Q: A tryptophan sits in a loop of this target, a DUF551 domain-containing protein, at a site that mixes hydrophobic and acidic side chains. The binder is a helical minibinder of 72 residues.

Target: MKQTVEEAAKQGAEGYNIVGQNIYKSGFIVGANWRINSVWHKTKDEVPQAHGEYENEHYPQIPCLVYGKLSTGTGYGVRYWNVTEQCWDDEECDDYECSKDAIDEWAYLDDLISTEE

Starting binder: SHLKERFREKLQKQSMMTLIYFFFYVFALFLADYEVDIFGRKIDVANLTEDDLRKMSKDEIIELILNILFDN

Folding the sequences together gives this model.
Amino acid sequence: MKQTVEEAAKQGAEGYNIVGQNIYKSGFIVGANWRINSVWHKTKDEVPQAHGEYENEHYPQIPCLVYGKLSTGTGYGVRYWNVTEQCWDDEECDDYECSKDAIDEWAYLDDLISTEE
Amino acid sequence: SHLKERFREKLQKQSMMTLIYFFFYVFALFLADYEVDIFGRKIDVANLTEDDLRKMSKDEIIELILNILFDN
């Protein structure tokens, strides 16, 4: 497609009132979300693995966007999977945050925005 | 931080359009309802529209995304 995703969304929303434009843009954002949602994993099915630069680290801590019961409240946050200890470390990766099962879903931070070649 | 700066570099490679859509994605996830200080400007994140974002620079949008992910 030669038209960008934004150009298509803008053209589709023009001519509607403010309420119609918001509904249309929300549906477009939901459509884009299906590609982002393919990067999410359920903790009950798998945990993060050391990959790339982390494969050779003595004490791998894998940065992820997570959803679960965090010290900051239930919701989303950036946390580190501690491969050695099999638990989640805090956002500074220097203290324990929570057990494996406190997090329902996670995504590698590196996968949220891909670099295309 | 090291992670935040690595992610900034990835965001800088993206188009303006990708950044706008990614902003709305992280905004919806975090339900961001607060003001942020971006380059000396106070911005009410909850009320940003696509038209508002198009008037901003890529660097400003990147700082909004990073603030939502790392600084709240």

What kind of evidence is there for comparing its variants?

A: Every structure and binding outcome here is computed rather than measured. Each variant is compared with the incumbent, the best design up to that point.

Q: Binder L3, in helix 1, rests against target P63, Y80 and L109. In what direction, if any, would L3→F move binding?

A: Upward, by prediction, so this variant becomes the incumbent. F3 keeps target P63 and Y80, gives up L109, and adds Y54 and C93. The broad ring probably suits a patch lined with tyrosines and proline.

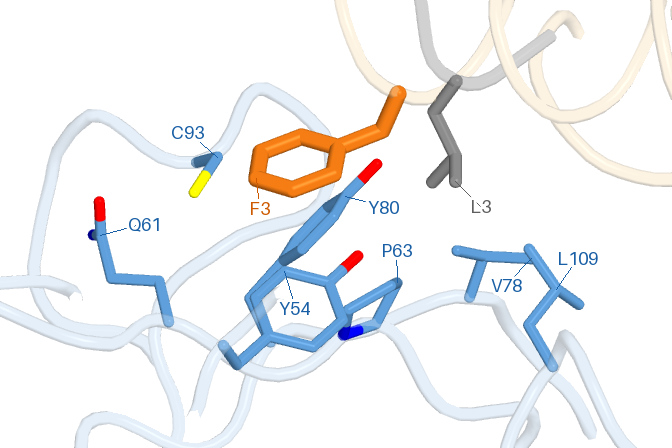
L3→F, with the old side chain gray, the new one orange and target residues blue, including Y54, P63, Y80 and C93. These views use one predicted model apiece and draw its polar contacts as dashes; a bond that most other predictions lack is treated as absent in the text.

Q: One turn along, binder F7 lies against target L109 and I113. Is the F7→V variant worse at binding than the incumbent?

A: Yes, it is predicted to be worse, and F7 stays. Valine only grazes target Y80 and L109. The binder shifts, its F3 losing target Y54 and P63 and its Q14 losing a hydrogen bond to the backbone of target S114. Valine seems too short to seat this helix.

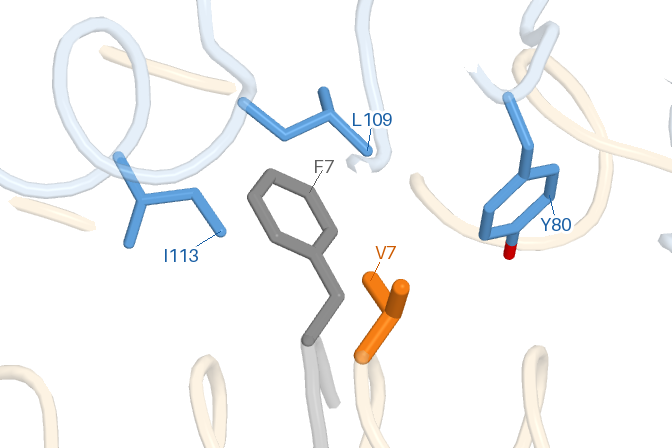
F7→V beside target Y80, L109 and I113.

Q: Binder Y21, in helix 2, has no lasting target contact in the incumbent. Does Y21→F compromise recognition?

A: No, predicted recognition is essentially unaffected, and Y21 stays. The pose moves, but phenylalanine finds no steady partner either, which suggests the hydroxyl contributes little.

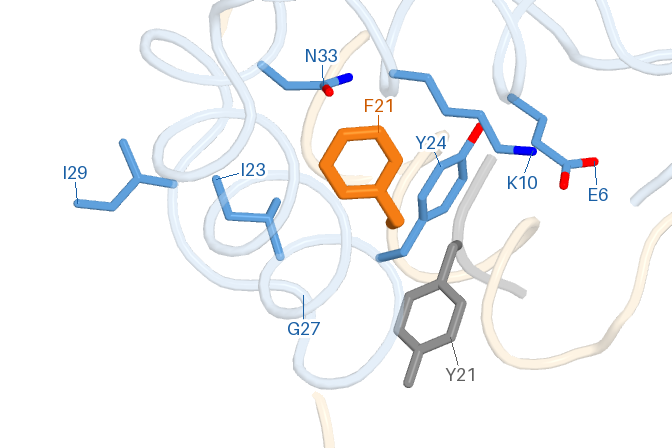
Y21→F with target residues including I23, Y24, I29 and N33.

Q: Binder F27, also in helix 2, likewise lacks a steady contact. Would swapping in F27→R be an upgrade for binding?

A: Yes, a predicted upgrade, and R27 joins F3 in the incumbent. The pose shifts and binder R6 now leans on target E53, but R27 itself has no consistent partner. Arginine may suit an exposed position better than phenylalanine, though its contacts don't explain the gain.

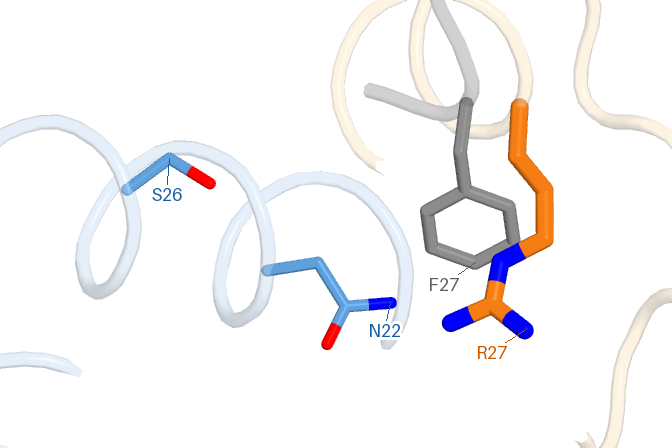
F27→R with target N22 and S26.

Q: In the same helix, binder Y25 touches target I36 and hydrogen-bonds to that loop tryptophan, W40. How does Y25→E alter recognition?

A: Modelled recognition worsens, so Y25 stays. Glutamate holds neither contact, and the binder shifts. Tyrosine probably fits because it offers both a ring for the hydrophobic neighbor and a hydroxyl that reaches the tryptophan.

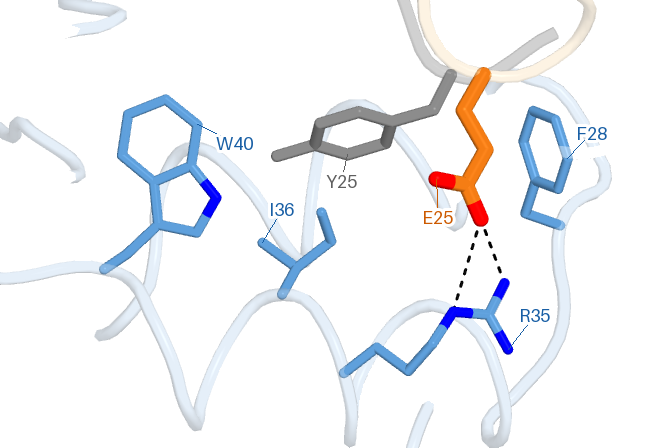
Y25→E with target F28, R35, I36 and W40.

Q: Binder L69, in helix 4, sits against target V78. Would L69→E bind any differently from the incumbent?

A: Yes, far more weakly by prediction, and L69 stays. The variant has no reliable placement on the target, so its contacts can't be read. One plausible cause is the cost of burying a charge against a hydrophobic strand.

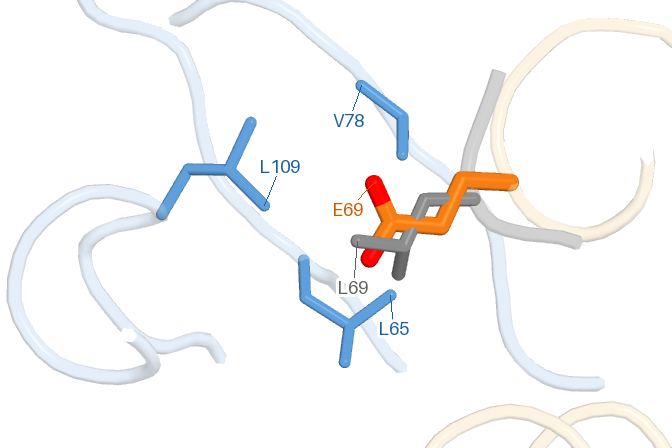
L69→E with target L65, V78 and L109.

Q: Binder F30, in helix 2, covers target strand residues L65, Y76 and G77. Which way, if any, would F30→H move binding?

A: Downward in the prediction, so F30 stays. Histidine retains only target G77, and the binder shifts, bringing its M17 and Y21 onto target F28. A smaller, more polar ring appears to cover this nonpolar surface less well.

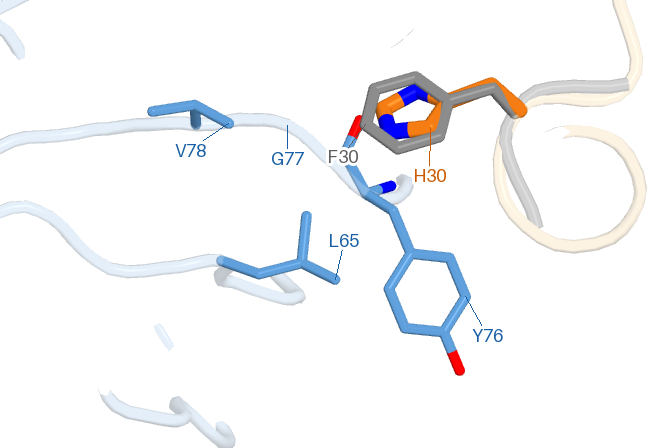
F30→H beside target L65, Y76, G77 and V78.

Q: Binder K13, in helix 1, just brushes target E117. Is the K13→N variant a worse binder than the incumbent?

A: No, they're predicted to be comparable, and K13 stays. Asparagine makes no lasting contact, so the lysine's slight approach to the target's terminal glutamate probably counts for little.

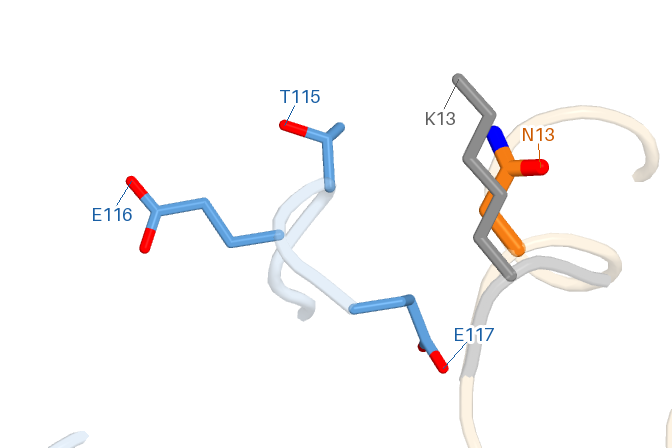
K13→N with target T115, E116 and E117.

Q: Binder L29, in helix 2, leans on target Y76. Does L29→M compromise recognition?

A: Yes, computed recognition suffers, and L29 stays. Methionine keeps target Y76 and also reaches V19, while binder R6 stops packing against target E53. The contacts don't clearly explain the loss, though a more flexible side chain may cost more to hold in place.

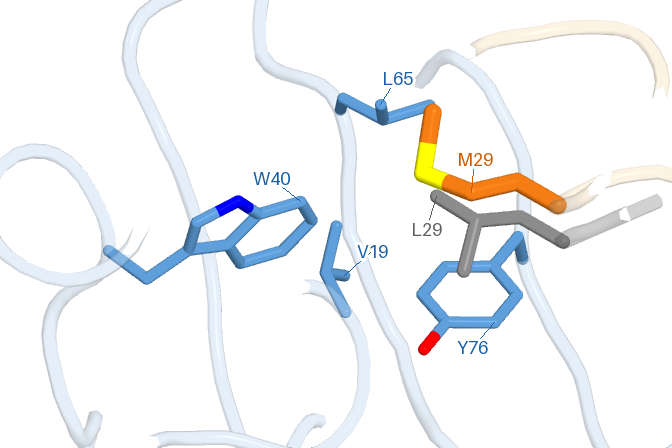
L29→M with target V19, W40, L65 and Y76.

Q: Binder F3 still meets target Y54, P63, Y80 and C93. Suppose someone swaps in F3→I. Is that an upgrade?

A: No, more of a wash in predicted binding, so F3 stays. Isoleucine keeps target P63 and Y80, and in the shifted pose binder K10 gains a hydrogen bond to the backbone of target D110. That bond may offset the lost packing, so a ring isn't the only workable choice.

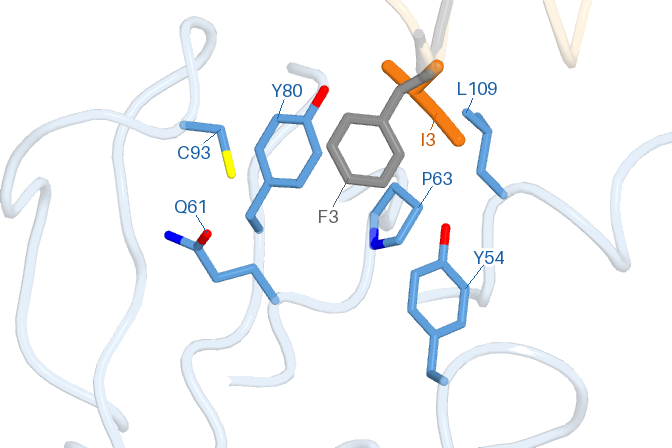
F3→I with target residues including Y54, P63, Y80 and C93.

Q: Binder A28, in helix 2, scarcely reaches target V19. How does A28→T alter recognition?

A: Predicted recognition is about unchanged, and A28 stays. Threonine skims target S26 and F28, while binder Y25 and L29 pick up target I23. The position seems peripheral, and the extra contacts bring no evident benefit.

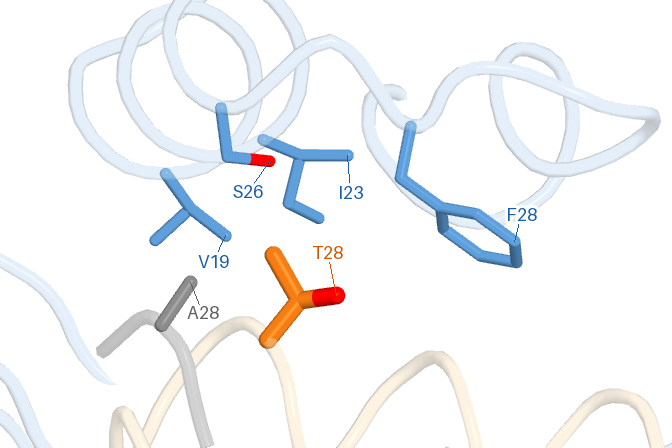
A28→T with target V19, I23, S26 and F28.

Q: Binder F22, in helix 2, presses against target L112 and I113. Would F22→R leave binding any different?

A: No, essentially no different by prediction, so the incumbent stands. Arginine lies along target I113 and hydrogen-bonds to the backbone of L112, I113 and T115. The binder shifts, its F7 gaining target P63 and D110 and its K10 gaining target S114. Polar bonds plausibly make up for the lost ring.

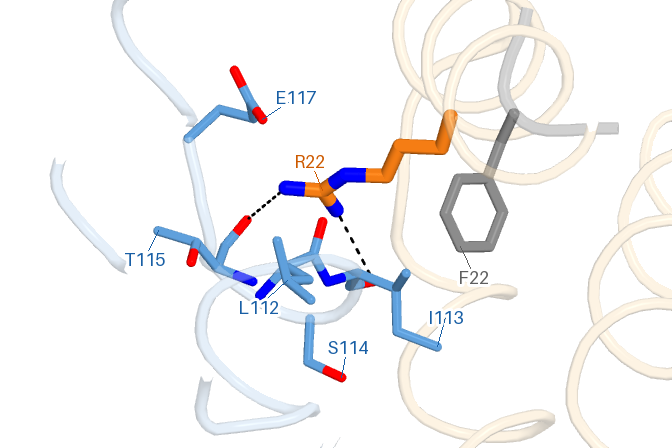
F22→R with target residues including L112, I113 and T115.

Q: Binder R6, in helix 1, lies against target E53 and forms a salt bridge with it. In what direction, if any, would R6→D move binding?

A: Predicted binding stays about where it is, and R6 remains. Aspartate puts a negative charge near target E53, and the pose shifts. Since even charge reversal is tolerated, the bridge probably adds little, perhaps because water screens it.

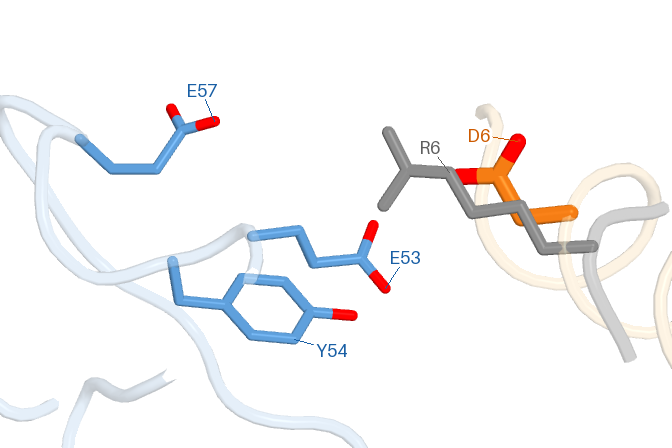
R6→D beside target E53, Y54 and E57.

Q: Back to binder F22, against target L112 and I113. Is the F22→L variant worse at binding than the incumbent?

A: No, it's predicted to be better, and L22 is carried forward with F3 and R27. Leucine touches those two residues only lightly. In the shifted pose, binder R6 gains a salt bridge to target E57 but stops packing on E53, and binder L11 leaves target I113. A smaller side chain may let the binder settle better, but the contacts give no clear explanation.

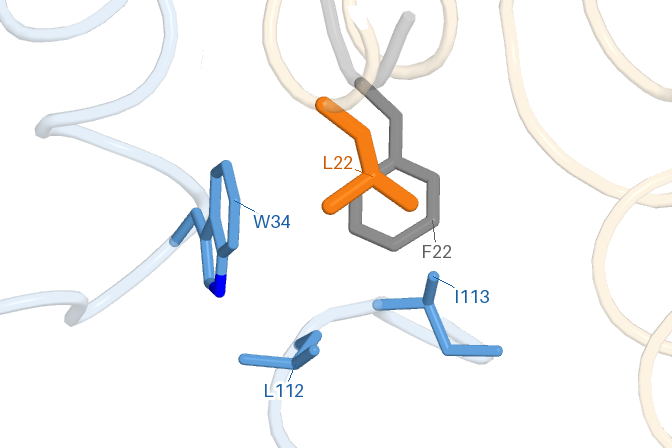
F22→L with target W34, L112 and I113.

Q: In this incumbent, binder F3 again contacts target Y54, P63, Y80 and C93. Does F3→L, restoring the starting residue, compromise recognition?

A: Yes, severely in the prediction, so F3 stays. Leucine holds only target Y80. This agrees with the earlier comparison of leucine and phenylalanine. Isoleucine is the same size as leucine yet is tolerated in the previous incumbent, so shape or the surrounding pose probably matters as well as bulk.

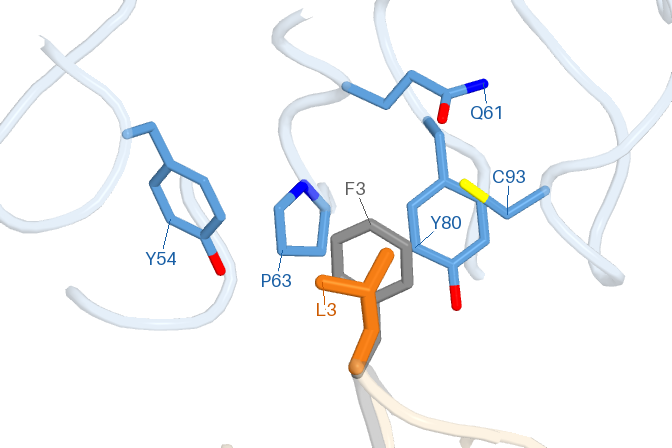
F3→L with target Y54, Q61, P63, Y80 and C93.

Q: Binder R6 now forms salt bridges with target E53 and E57. Would the mutation R6→K be an upgrade?

A: No, the predictions make it a wash, and R6 stays. The pose shifts and lysine pairs with target E53 alone. As with aspartate, this suggests that binding depends little on these bridges.

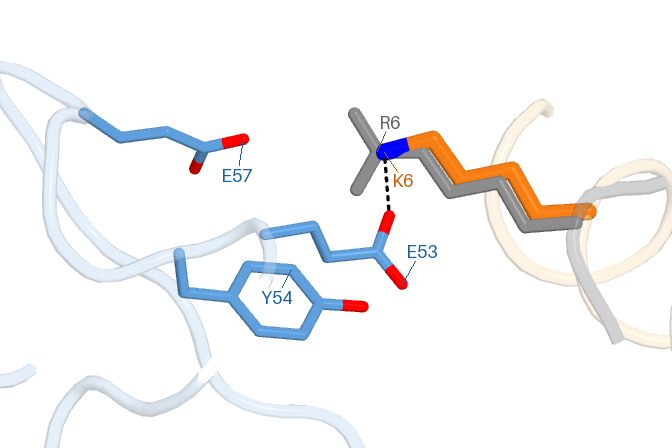
R6→K beside target E53, Y54 and E57.

Q: Which design comes out best overall?

A: The one carrying L3→F, F22→L and F27→R, whose predicted binding is far better than that of the start.

Its sequence: SHFKERFREKLQKQSMMTLIYLFFYVRALFLADYEVDIFGRKIDVANLTEDDLRKMSKDEIIELILNILFDN

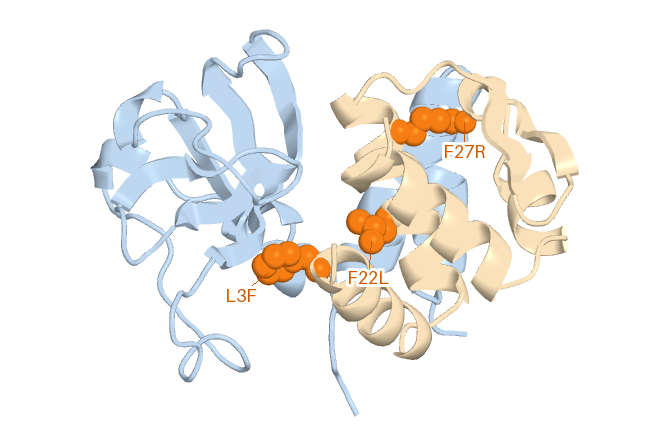
The final complex, with the target pale blue, the binder pale orange and the mutated side chains F3, L22 and R27 as orange spheres.

Q: So what does this target want from a binder?

A: The predictions favor well-fitted hydrophobic side chains on three helices. In helix 1, that means binder F3 against target Y54, P63, Y80 and C93, and a large residue like F7 against target L109 and I113. In helix 2, binder Y25 supplies a ring for target I36 and a hydrogen bond to W40, while binder L29 and F30 cover the strand surface around target Y76. In helix 4, binder L69 gives target V78 a nonpolar partner.

They also favor leucine over phenylalanine at binder position 22 and arginine over phenylalanine at 27, for less clear reasons. Binder positions 6, 13, 21 and 28 tolerate the mutations tried. Binder K10, Q14, E50 and F70 contact the target in the final model, but no variant tests their importance.

The predictions argue against glutamate at binder position 25 or 69, leucine at 3, valine at 7, methionine at 29 and histidine at 30. Extra contacts alone don't guarantee better predicted binding, and the fit of the hydrophobic anchors appears to matter more than the salt bridges at binder position 6.